# Shaping a minibinder against a bacterial kinase

The target is a phosphatidylinositol 3- and 4-kinase from a Chloroflexota bacterium, possibly a single domain.

Target sequence: MSSRELALPDALDLLEHSDLANPRLVPAGSNYTFLIDVCRDGQVECRAIYKPASGEAPLWDFPDGTLHKREYACYLLSSALGWDFVPPSVVRDGPFGPGAVLLYIDHDPRNHYFTMREQFEAEVKRICLFDVITNQADRKASHFLLGRLDERVWGIDHGLAFHEQMKLRTVVWDFAQEPIPQDLLEQCEALMLDLAAHREPAAIVKDWISPAEYQALQDRIEGVLEHPVFPYPLSRRSVPWPWL

Starting binder sequence: GLEEVLKKIFSDPHLLKKFIDILDDEFVLVLLYLAIKMGSDKAVKQIKSEHGKDPTEEQRKEYEAILSDPENAKILASQLKMLIKVIEKQDKQ

A model of the two together, with the target as the first chain:
């Protein structure tokens, strides 16, 4: 079920419209995160990660009840960029109230950023730039998955994104001060035009983050286009201890 | 390996300062743990003067458990080497 490859429209349809059953708590940081069965006609069609708003730990610097929305906003942006590294995601009601429901990517947990970064440099650079523009506050090595069936690099755990103040905190500094590849810059420029013109699907993001955060996203993209290199660690706490 | 990279960091007060400036609090505690374990008295003094906290016994056990795996020690060494390169590149500008 969860190990078969699904086309994107089928995955989104299943996630949005199917019954969600058998939530099982998984160890995933300070928030309650569940592996859940996605069921149609009495059969498990796939599995998903369910992150209910009610399971979000309060944070001093993020508004309560918003982390699942930020997960969805990151899916929307990854899709709008054509990078497609965030698993298919919806926001809907589940057994513990509204939350983000993301397709479960079957993977070997022994693979992570440090085992993948050399073979999958292009994919890692793309995620690194995504983290710069979304202001990712907690990119850990285990947030890089190698899909067992598709052998694709996936990025997960995007709840701490979009803060209007600089929060970038990541294990990925291999590319600091290197030029950003031109194709990625062109894709960011196209995204910027859509965001500024409020063109869908990219502009749907503004419904899921604050107006200040939507503006800050645009400001960060503009900054990347003006100075097209990967950043240095710029502030205290930019480099996490990798094994939390 | 990891010991070689740590000796380079702990013997250079300027480099150590740069690390303390960019690492999160937990990572700085790990450096303090390692400096103590290696007997790097000057580095211990420098980290304590800037960070101020000692790792608890529970934290020390956790760091030891993590780093007892040779793959984790290799990953940490690789990460520290990469960060040295990043810092040295910044210093050239």
């Amino acid at each position: 079920m969860s190990s078969r490859e699904l086309a994107l429209p089928d995955a989104l349809d299943l996630l949005e419209h199917s019954d969600l059953a058998n939530p099982r708590l998984v160890p995933a940081g300070s928030n309650y995160t569940f592996l859940i069965d996605v069921c149609r006609d009495g059969q498990v069609e796939c599995r998903a990660i369910y992150k209910p708003a009610s399971g979000e730990a309060p944070l001093w610097d993020f508004p309560d009840g918003t982390l699942h929305k930020r997960e969805y906003a990151c899916y929307l942006l990854s899709s709008a960029l054509g990078w497609d590294f965030v698993p298919p995601s919806v926001v809907r009601d589940g057994p513990f109230g509204p939350g983000a429901v993301l397709l479960y990517i079957d993977h070997d947990p022994r693979n992570h950023y440090f085992t993948m970064r050399e073979q999958f440099e292009a994919e890692v650079k793309r995620i690194c730039l995504f983290d710069v523009i979304t202001n990712q506050a907690d990119r850990k090595a285990s947030h890089f998955l190698l899909g067992r069936l598709d052998e694709r690099v996936w990025g997960i755990d995007h709840g701490l994104a979009f803060h209007e103040q600089m929060k970038l905190r990541t294990v990925v500094w291999d590319f600091a001060q290197e030029p950003i590849p031109q194709d990625l810059l062109e894709q960011c420029e196209a995204l910027m035009l859509d965001l500024a013109a409020h063109r869908e699907p990219a502009a749907i993001v503004k419904d899921w983050i604050s107006p200040a955060e939507y503006q800050a996203l645009q400001d960060r993209i503009e900054g990347v286009l003006e100075h097209p290199v990967f950043p240095y660690p710029l502030s205290r706490r930019s480099v996490p201890w990798p094994w939390l | 390996g990891l010991e070689e990279v740590l000796k380079k960091i702990f013997s250079d007060p300027h480099l150590l300062k740069k690390f303390i400036d960019i690492l999160d609090d937990e990572f700085v505690l790990v450096l303090l743990y390692l400096a103590i374990k290696m007997g790097s008295d000057k580095a211990v003094k420098q980290i304590k003067s800037e960070h101020g906290k000692d790792p608890t016994e529970e934290q020390r056990k956790e760091y030891e458990a993590i780093l007892s795996d040779p793959e984790n020690a290799k990953i940490l060494a690789s990460q520290l080497k990469m960060l040295i390169k990043v810092i040295e590149k910044q210093d050239k500008q």

The site consists mostly of target loops, including the stretch from Tyr232 to Leu244, alongside helical Phe114 and Arg117. Residues numbered above 100 belong to the target, and the rest to the helical binder. All structures here are computer models, and every binding outcome is a prediction drawn from them, not a measurement.

## The binder's loop and the target's tryptophans

Q: Ile22 touches Pro233 and Val239, Asp24 forms a salt bridge with Arg169, and Ile75 rests on Phe114 and Trp243. Is weaker binding expected from Ile22 to Glu, Asp24 to Glu and Ile75 to Tyr?

A: Yes, binding is predicted to be far weaker than at the start. No reliable complex emerges, so contacts cannot explain the loss.

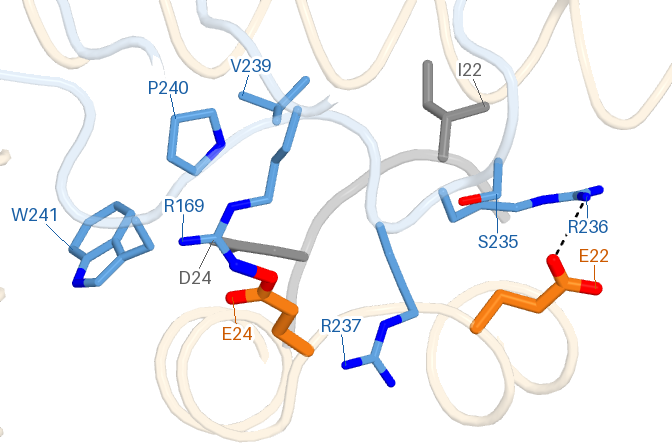
Asp24 to Glu and Ile22 to Glu near Arg169 and Val239, with old side chains gray, new ones orange and target residues blue. Here and below, any dashes link polar atoms that lie close in one sampled model; the text goes by what most predictions agree on, which may be fewer bonds.

Q: Asp24 also lies against Arg237 and Pro240. Is the design with Asp24 to Ser alone expected to bind worse?

A: Yes, it is predicted to be worse. Serine keeps the hydrogen bonds to the backbone of Val239 and Trp241 but loses the packing and the salt bridge, suggesting that the carboxylate helps anchor this loop.

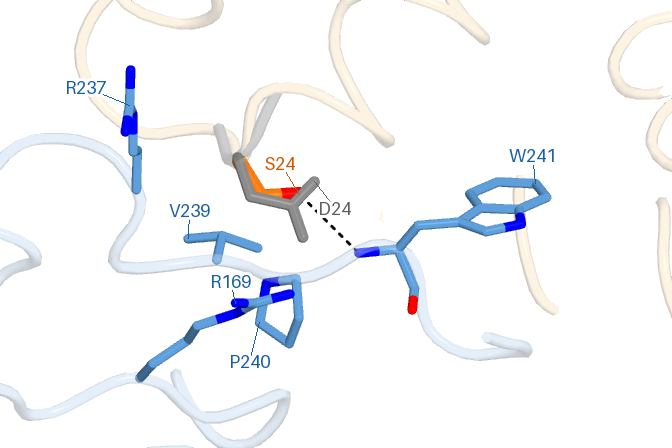
Asp24 to Ser beside Arg169, Val239 and Trp241.

Q: Val30 touches Trp241, Leu76 touches Trp241 and Trp243, and His51 has no lasting partner. Do Val30 to Ala, His51 to Phe and Leu76 to Met make a better predicted binder?

A: Yes, and this becomes the best design so far. Ala30 and Met76 keep their tryptophan contacts, Phe51 reaches Arg236, and Tyr63 joins in at Trp241. The fit may be snugger, though no single substitution can take the credit.

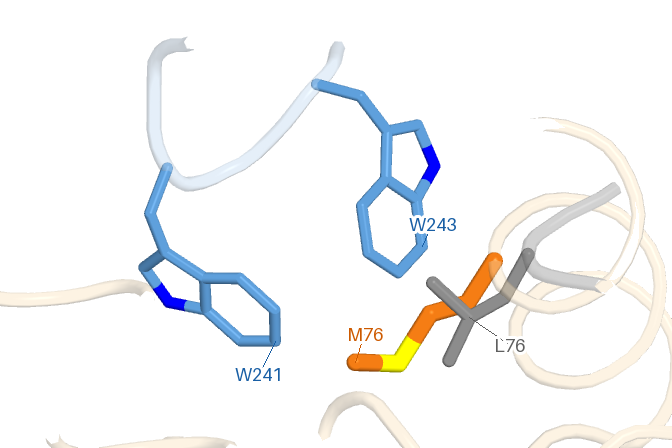
Leu76 to Met beside Trp241 and Trp243.

## The patch around Phe114

Q: Asp24 pairs with Arg169, while Ile75 and Gln79 touch Phe114. What is the predicted effect of Asp24 to Arg, Ile75 to Lys and Gln79 to Arg?

A: Negative, and strongly so. The binder finds no dependable position. Added positive charge near target arginines and aromatic rings is a plausible cause.

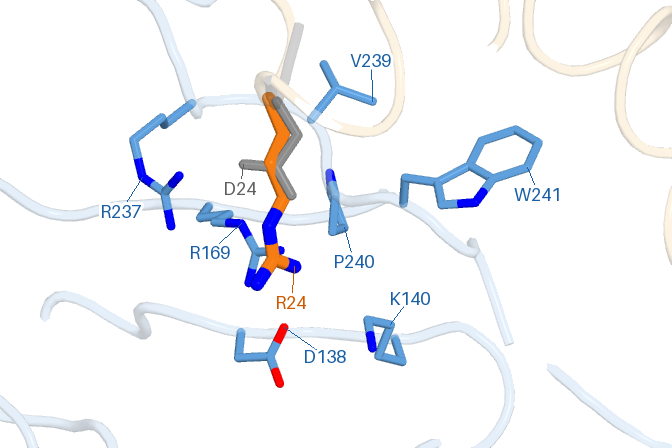
Asp24 to Arg near Arg169 and Arg237, laid onto the earlier design's pose.

Q: Ile75 sits against Phe114 and Trp243. Is Ile75 to Met predicted to improve, impair or maintain binding?

A: It is predicted to improve binding and is carried forward. Methionine keeps both partners and adds His112 and Leu244, probably because its longer, flexible chain reaches across the patch.

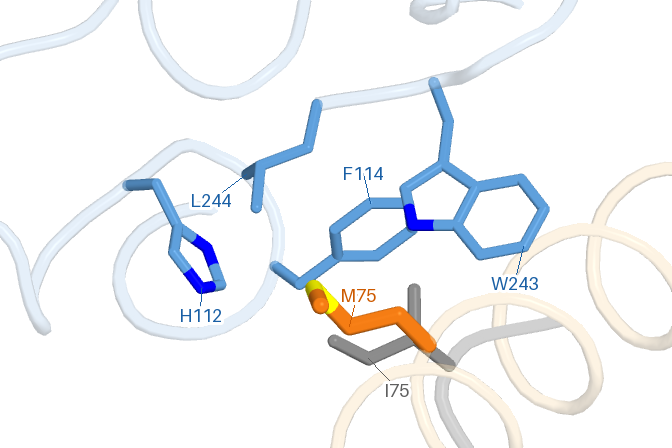
Ile75 to Met among His112, Phe114, Trp243 and Leu244.

Q: Leu23 touches Val239, Asp25 pairs with Arg236 and Arg237, and Ser78 touches Phe114 and hydrogen-bonds to Arg117. Is weaker binding expected from Leu23 to Met, Asp25 to Ala and Ser78 to Gly?

A: Yes, it is expected to be weaker than for the best design so far. Met23 trades Val239 for a backbone bond to Arg236, while Ala25 and Gly78 hold no steady contacts. Any of these losses could contribute.

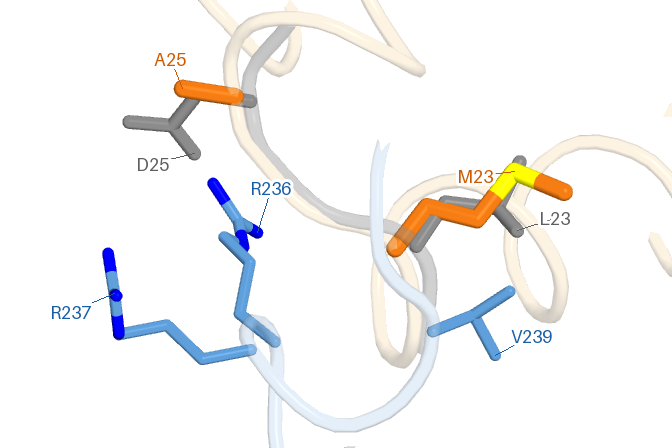
Leu23 to Met and Asp25 to Ala near Arg236, Arg237 and Val239.

Q: Gln79 lies against Phe114 and Val171. Is the design with Gln79 to Arg expected to bind worse?

A: Yes, the prediction is far worse. Arginine gains a salt bridge to Asp174 but sits close to Arg117, and Ser78 loses its contacts. Repulsion and a charge in greasy surroundings probably outweigh the new pairing.

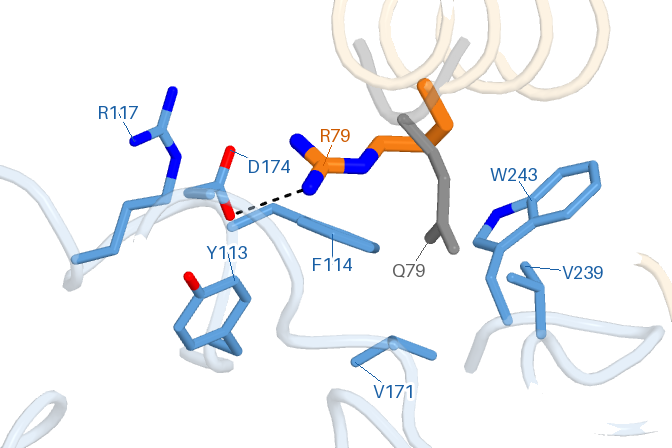
Gln79 to Arg near Phe114, Arg117 and Asp174.

Q: Leu23 touches Val239, Asp24 pairs with Arg169, and Gln79 meets Phe114 and Val171. Do Leu23 to Pro, Asp24 to Ser and Gln79 to Leu make a better predicted binder?

A: No, a comparable one, which is not kept. Pro23 takes over Ile22's backbone bonds to Ser238 and Val239, Ser24 lacks the salt bridge, and Leu79 additionally reaches Val239 and Trp243. The extra nonpolar packing may offset the cost of serine.

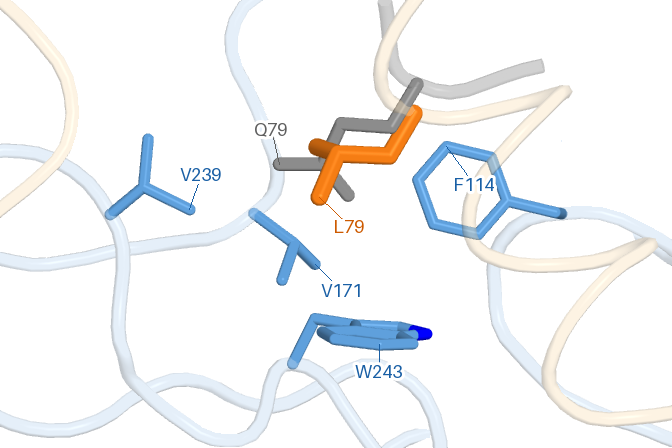
Gln79 to Leu among Phe114, Val171, Val239 and Trp243.

Q: Met75 spans His112, Phe114, Trp243 and Leu244, Gln79 meets Phe114 and Val171, and Val86 touches Ala176 and Tyr232. What is the predicted effect of Met75 to Val, Gln79 to Leu and Val86 to Tyr?

A: Negative, by a wide margin. Val75 keeps the same partners, Leu79 again extends its reach, and Tyr86 adds Pro233, yet Ile22 loses hold of Val239. The bulky tyrosine may disturb that loop, but its effect is not isolated.

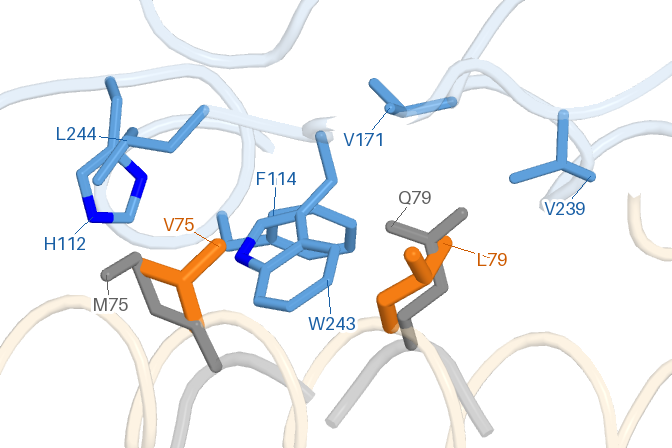
Met75 to Val and Gln79 to Leu near Phe114, Val239 and Trp243.

Q: Ile66 and Met76 both touch Trp241 and Trp243, and Gln79 meets Phe114 and Val171. Are Ile66 to Val, Met76 to Glu and Gln79 to Met predicted to improve, impair or maintain binding?

A: They are predicted to impair it greatly. Met79 adds Val239, but Val66 and Glu76 both lose Trp243, with Glu76 only hydrogen-bonding to Trp241. Replacing nonpolar cover on these rings with a charge is probably costly.

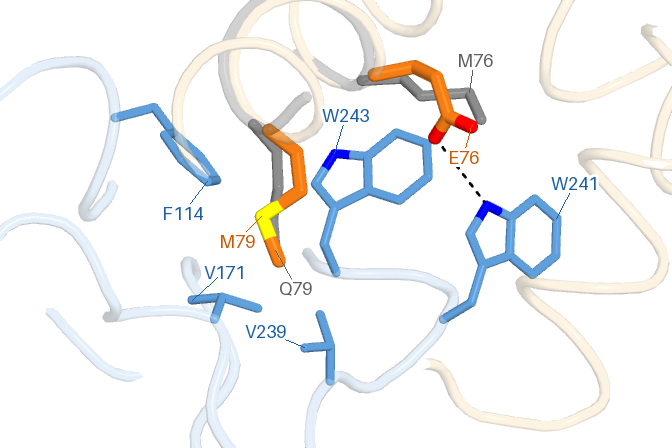
Gln79 to Met and Met76 to Glu near Phe114, Trp241 and Trp243.

## The rim and the central helix

Q: Ile20 has a backbone hydrogen bond to Arg236, Leu67 grazes Trp243, and Gln93 hydrogen-bonds to Gln177. Is weaker binding expected from Ile20 to Val, Leu67 to Met and Gln93 to Lys?

A: No, comparable binding is expected, and the best design so far stands. Val20 keeps the backbone bond, Met67 has no regular partner, and Lys93 only brushes Gln177. These side chains seem peripheral.

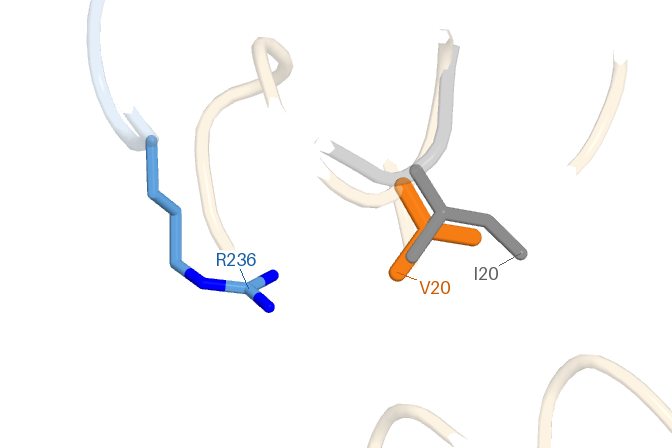
Ile20 to Val beside Arg236.

Q: Met75, Ser78 and Gln79 all touch Phe114, with Ser78 also bonding to Arg117. Is the design with Met75 to Thr, Ser78 to Glu and Gln79 to Leu expected to bind worse?

A: No, it is predicted to bind better, and all three are carried forward. Thr75 hydrogen-bonds to Trp243 and touches Leu244, Glu78 forms a salt bridge with Arg117, and Leu79 fits among Phe114, Val171, Val239 and Trp243. A nonpolar center with polar flanks may suit this patch, though the gain belongs to the combination.

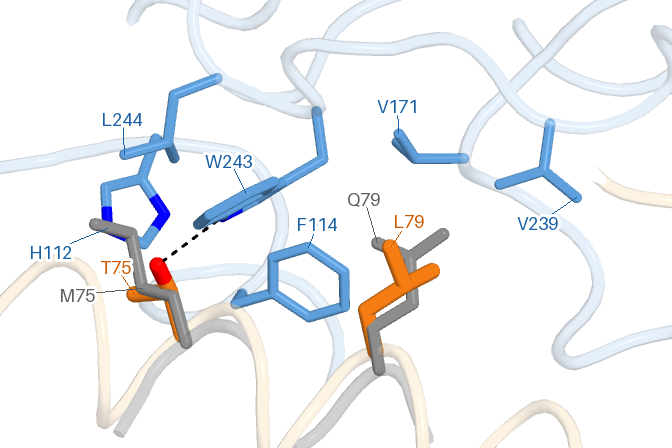
Gln79 to Leu and Met75 to Thr near Phe114, Val171, Trp243 and Leu244.

Q: Ala30 rests on Trp241. Does Ala30 to Arg make a better predicted binder?

A: No, a worse one. Arginine still touches Trp241, so the contacts explain little, but a long, charged chain may fit poorly where alanine and valine sat.

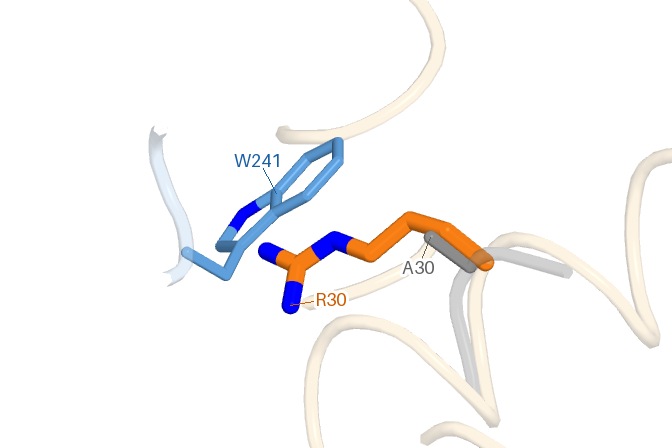
Ala30 to Arg beside Trp241.

Q: Glu78 touches Phe114 and pairs with Arg117. What is the predicted effect of Glu78 to Lys?

A: Neutral, and the glutamate stays. Lysine loses the salt bridge but still lies against Phe114, suggesting that the charge pair contributes little.

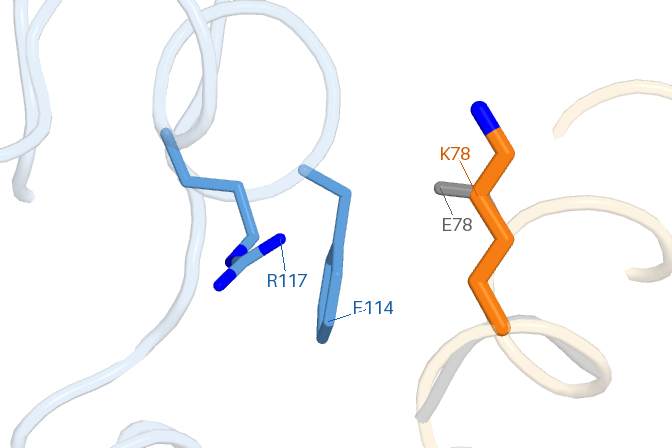
Glu78 to Lys beside Phe114 and Arg117.

Q: Asp21 bonds to Arg236 through the backbone, Met76 touches Trp243, and Glu78 pairs with Arg117. Are Asp21 to Glu, Met76 to Tyr and Glu78 to Lys predicted to improve, impair or maintain binding?

A: They are predicted to impair it. Glu21 and Tyr76 keep their partners, but Phe27 loses Trp243 and Ile22 loses its backbone bond to Val239. Since Lys78 alone is neutral, crowding by the tyrosine is a reasonable suspicion.

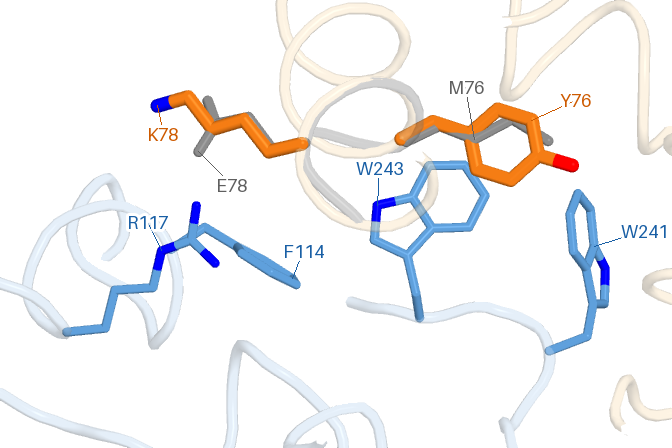
Glu78 to Lys and Met76 to Tyr near Phe114, Arg117 and Trp243.

Q: Tyr63 lies against Trp241. Is weaker binding expected from Tyr63 to Phe?

A: No, similar binding is expected, and tyrosine is retained. Phenylalanine makes the same contact, so the hydroxyl appears dispensable.

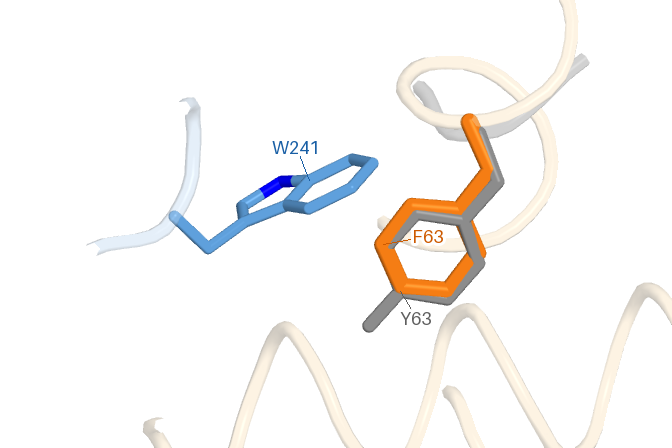
Tyr63 to Phe beside Trp241.

Q: Asp21 meets Arg236 backbone to backbone. Is the design with Asp21 to Ser expected to bind worse?

A: No, it is predicted to be about the same and is not adopted. The bond survives, presumably because it needs no particular side chain.

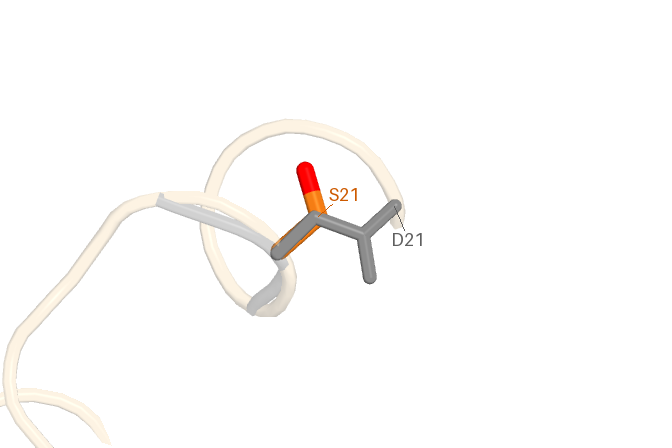
Asp21 to Ser, with no target residue close enough to be drawn.

Q: Thr75 bonds to Trp243, Glu78 pairs with Arg117, and Met82 touches Phe114, Trp173 and Asp174. Do Thr75 to Ile, Glu78 to Ser and Met82 to Arg make a better predicted binder?

A: No, a worse one. Ile75 packs more widely without the hydrogen bond, and Ser78 just skims Phe114. Arg82 pairs with Glu118 and Asp174 but leaves Trp173 and approaches Arg117, possibly repeating the problem of arginine at position 79.

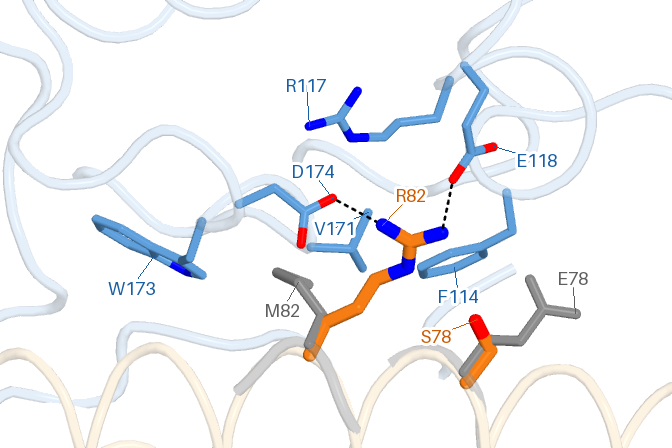
Met82 to Arg and Glu78 to Ser near Arg117, Glu118, Trp173 and Asp174.

## The whole interface

The best design overall carries Ala30, Phe51, Thr75, Met76, Glu78 and Leu79. Its complex is modelled with confidence, and it is predicted to bind far better than the start.

Final binder sequence: GLEEVLKKIFSDPHLLKKFIDILDDEFVLALLYLAIKMGSDKAVKQIKSEFGKDPTEEQRKEYEAILSDPENAKTMAELLKMLIKVIEKQDKQ

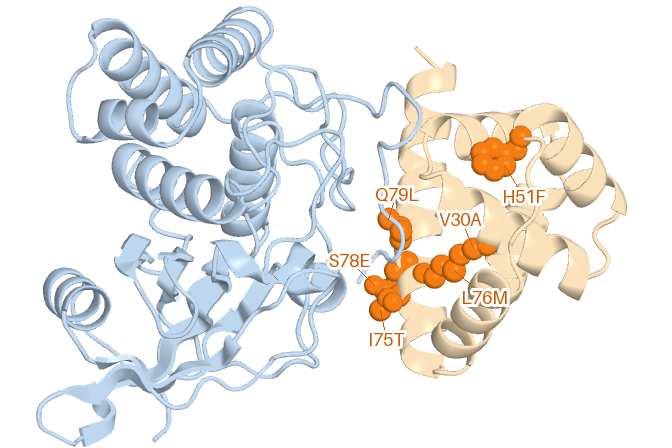
The final complex, with the target pale blue, the binder pale orange and side chains that differ from the start as orange spheres.

The predictions favor nonpolar cover for the target's Phe114, Trp173, Val239, Trp241 and Trp243, supplied by binder Phe27, Ile66, Met76, Leu79, Met82 and Leu83, with a small residue at position 30. Position 75 prefers methionine to isoleucine and accepts threonine alongside Glu78 and Leu79. Binder residues 21 to 24 should keep their backbone bonds to the target loop, with Asp24 facing Arg169. Positions 21 and 78 allow more variety, and either tyrosine or phenylalanine serves at 63.

The predictions argue against arginine at 30 and especially at 79, even though the latter gains a salt bridge. With less certainty, since these substitutions come only in combinations, they also disfavor arginine at 82, glutamate or tyrosine at 76, and tyrosine at 86.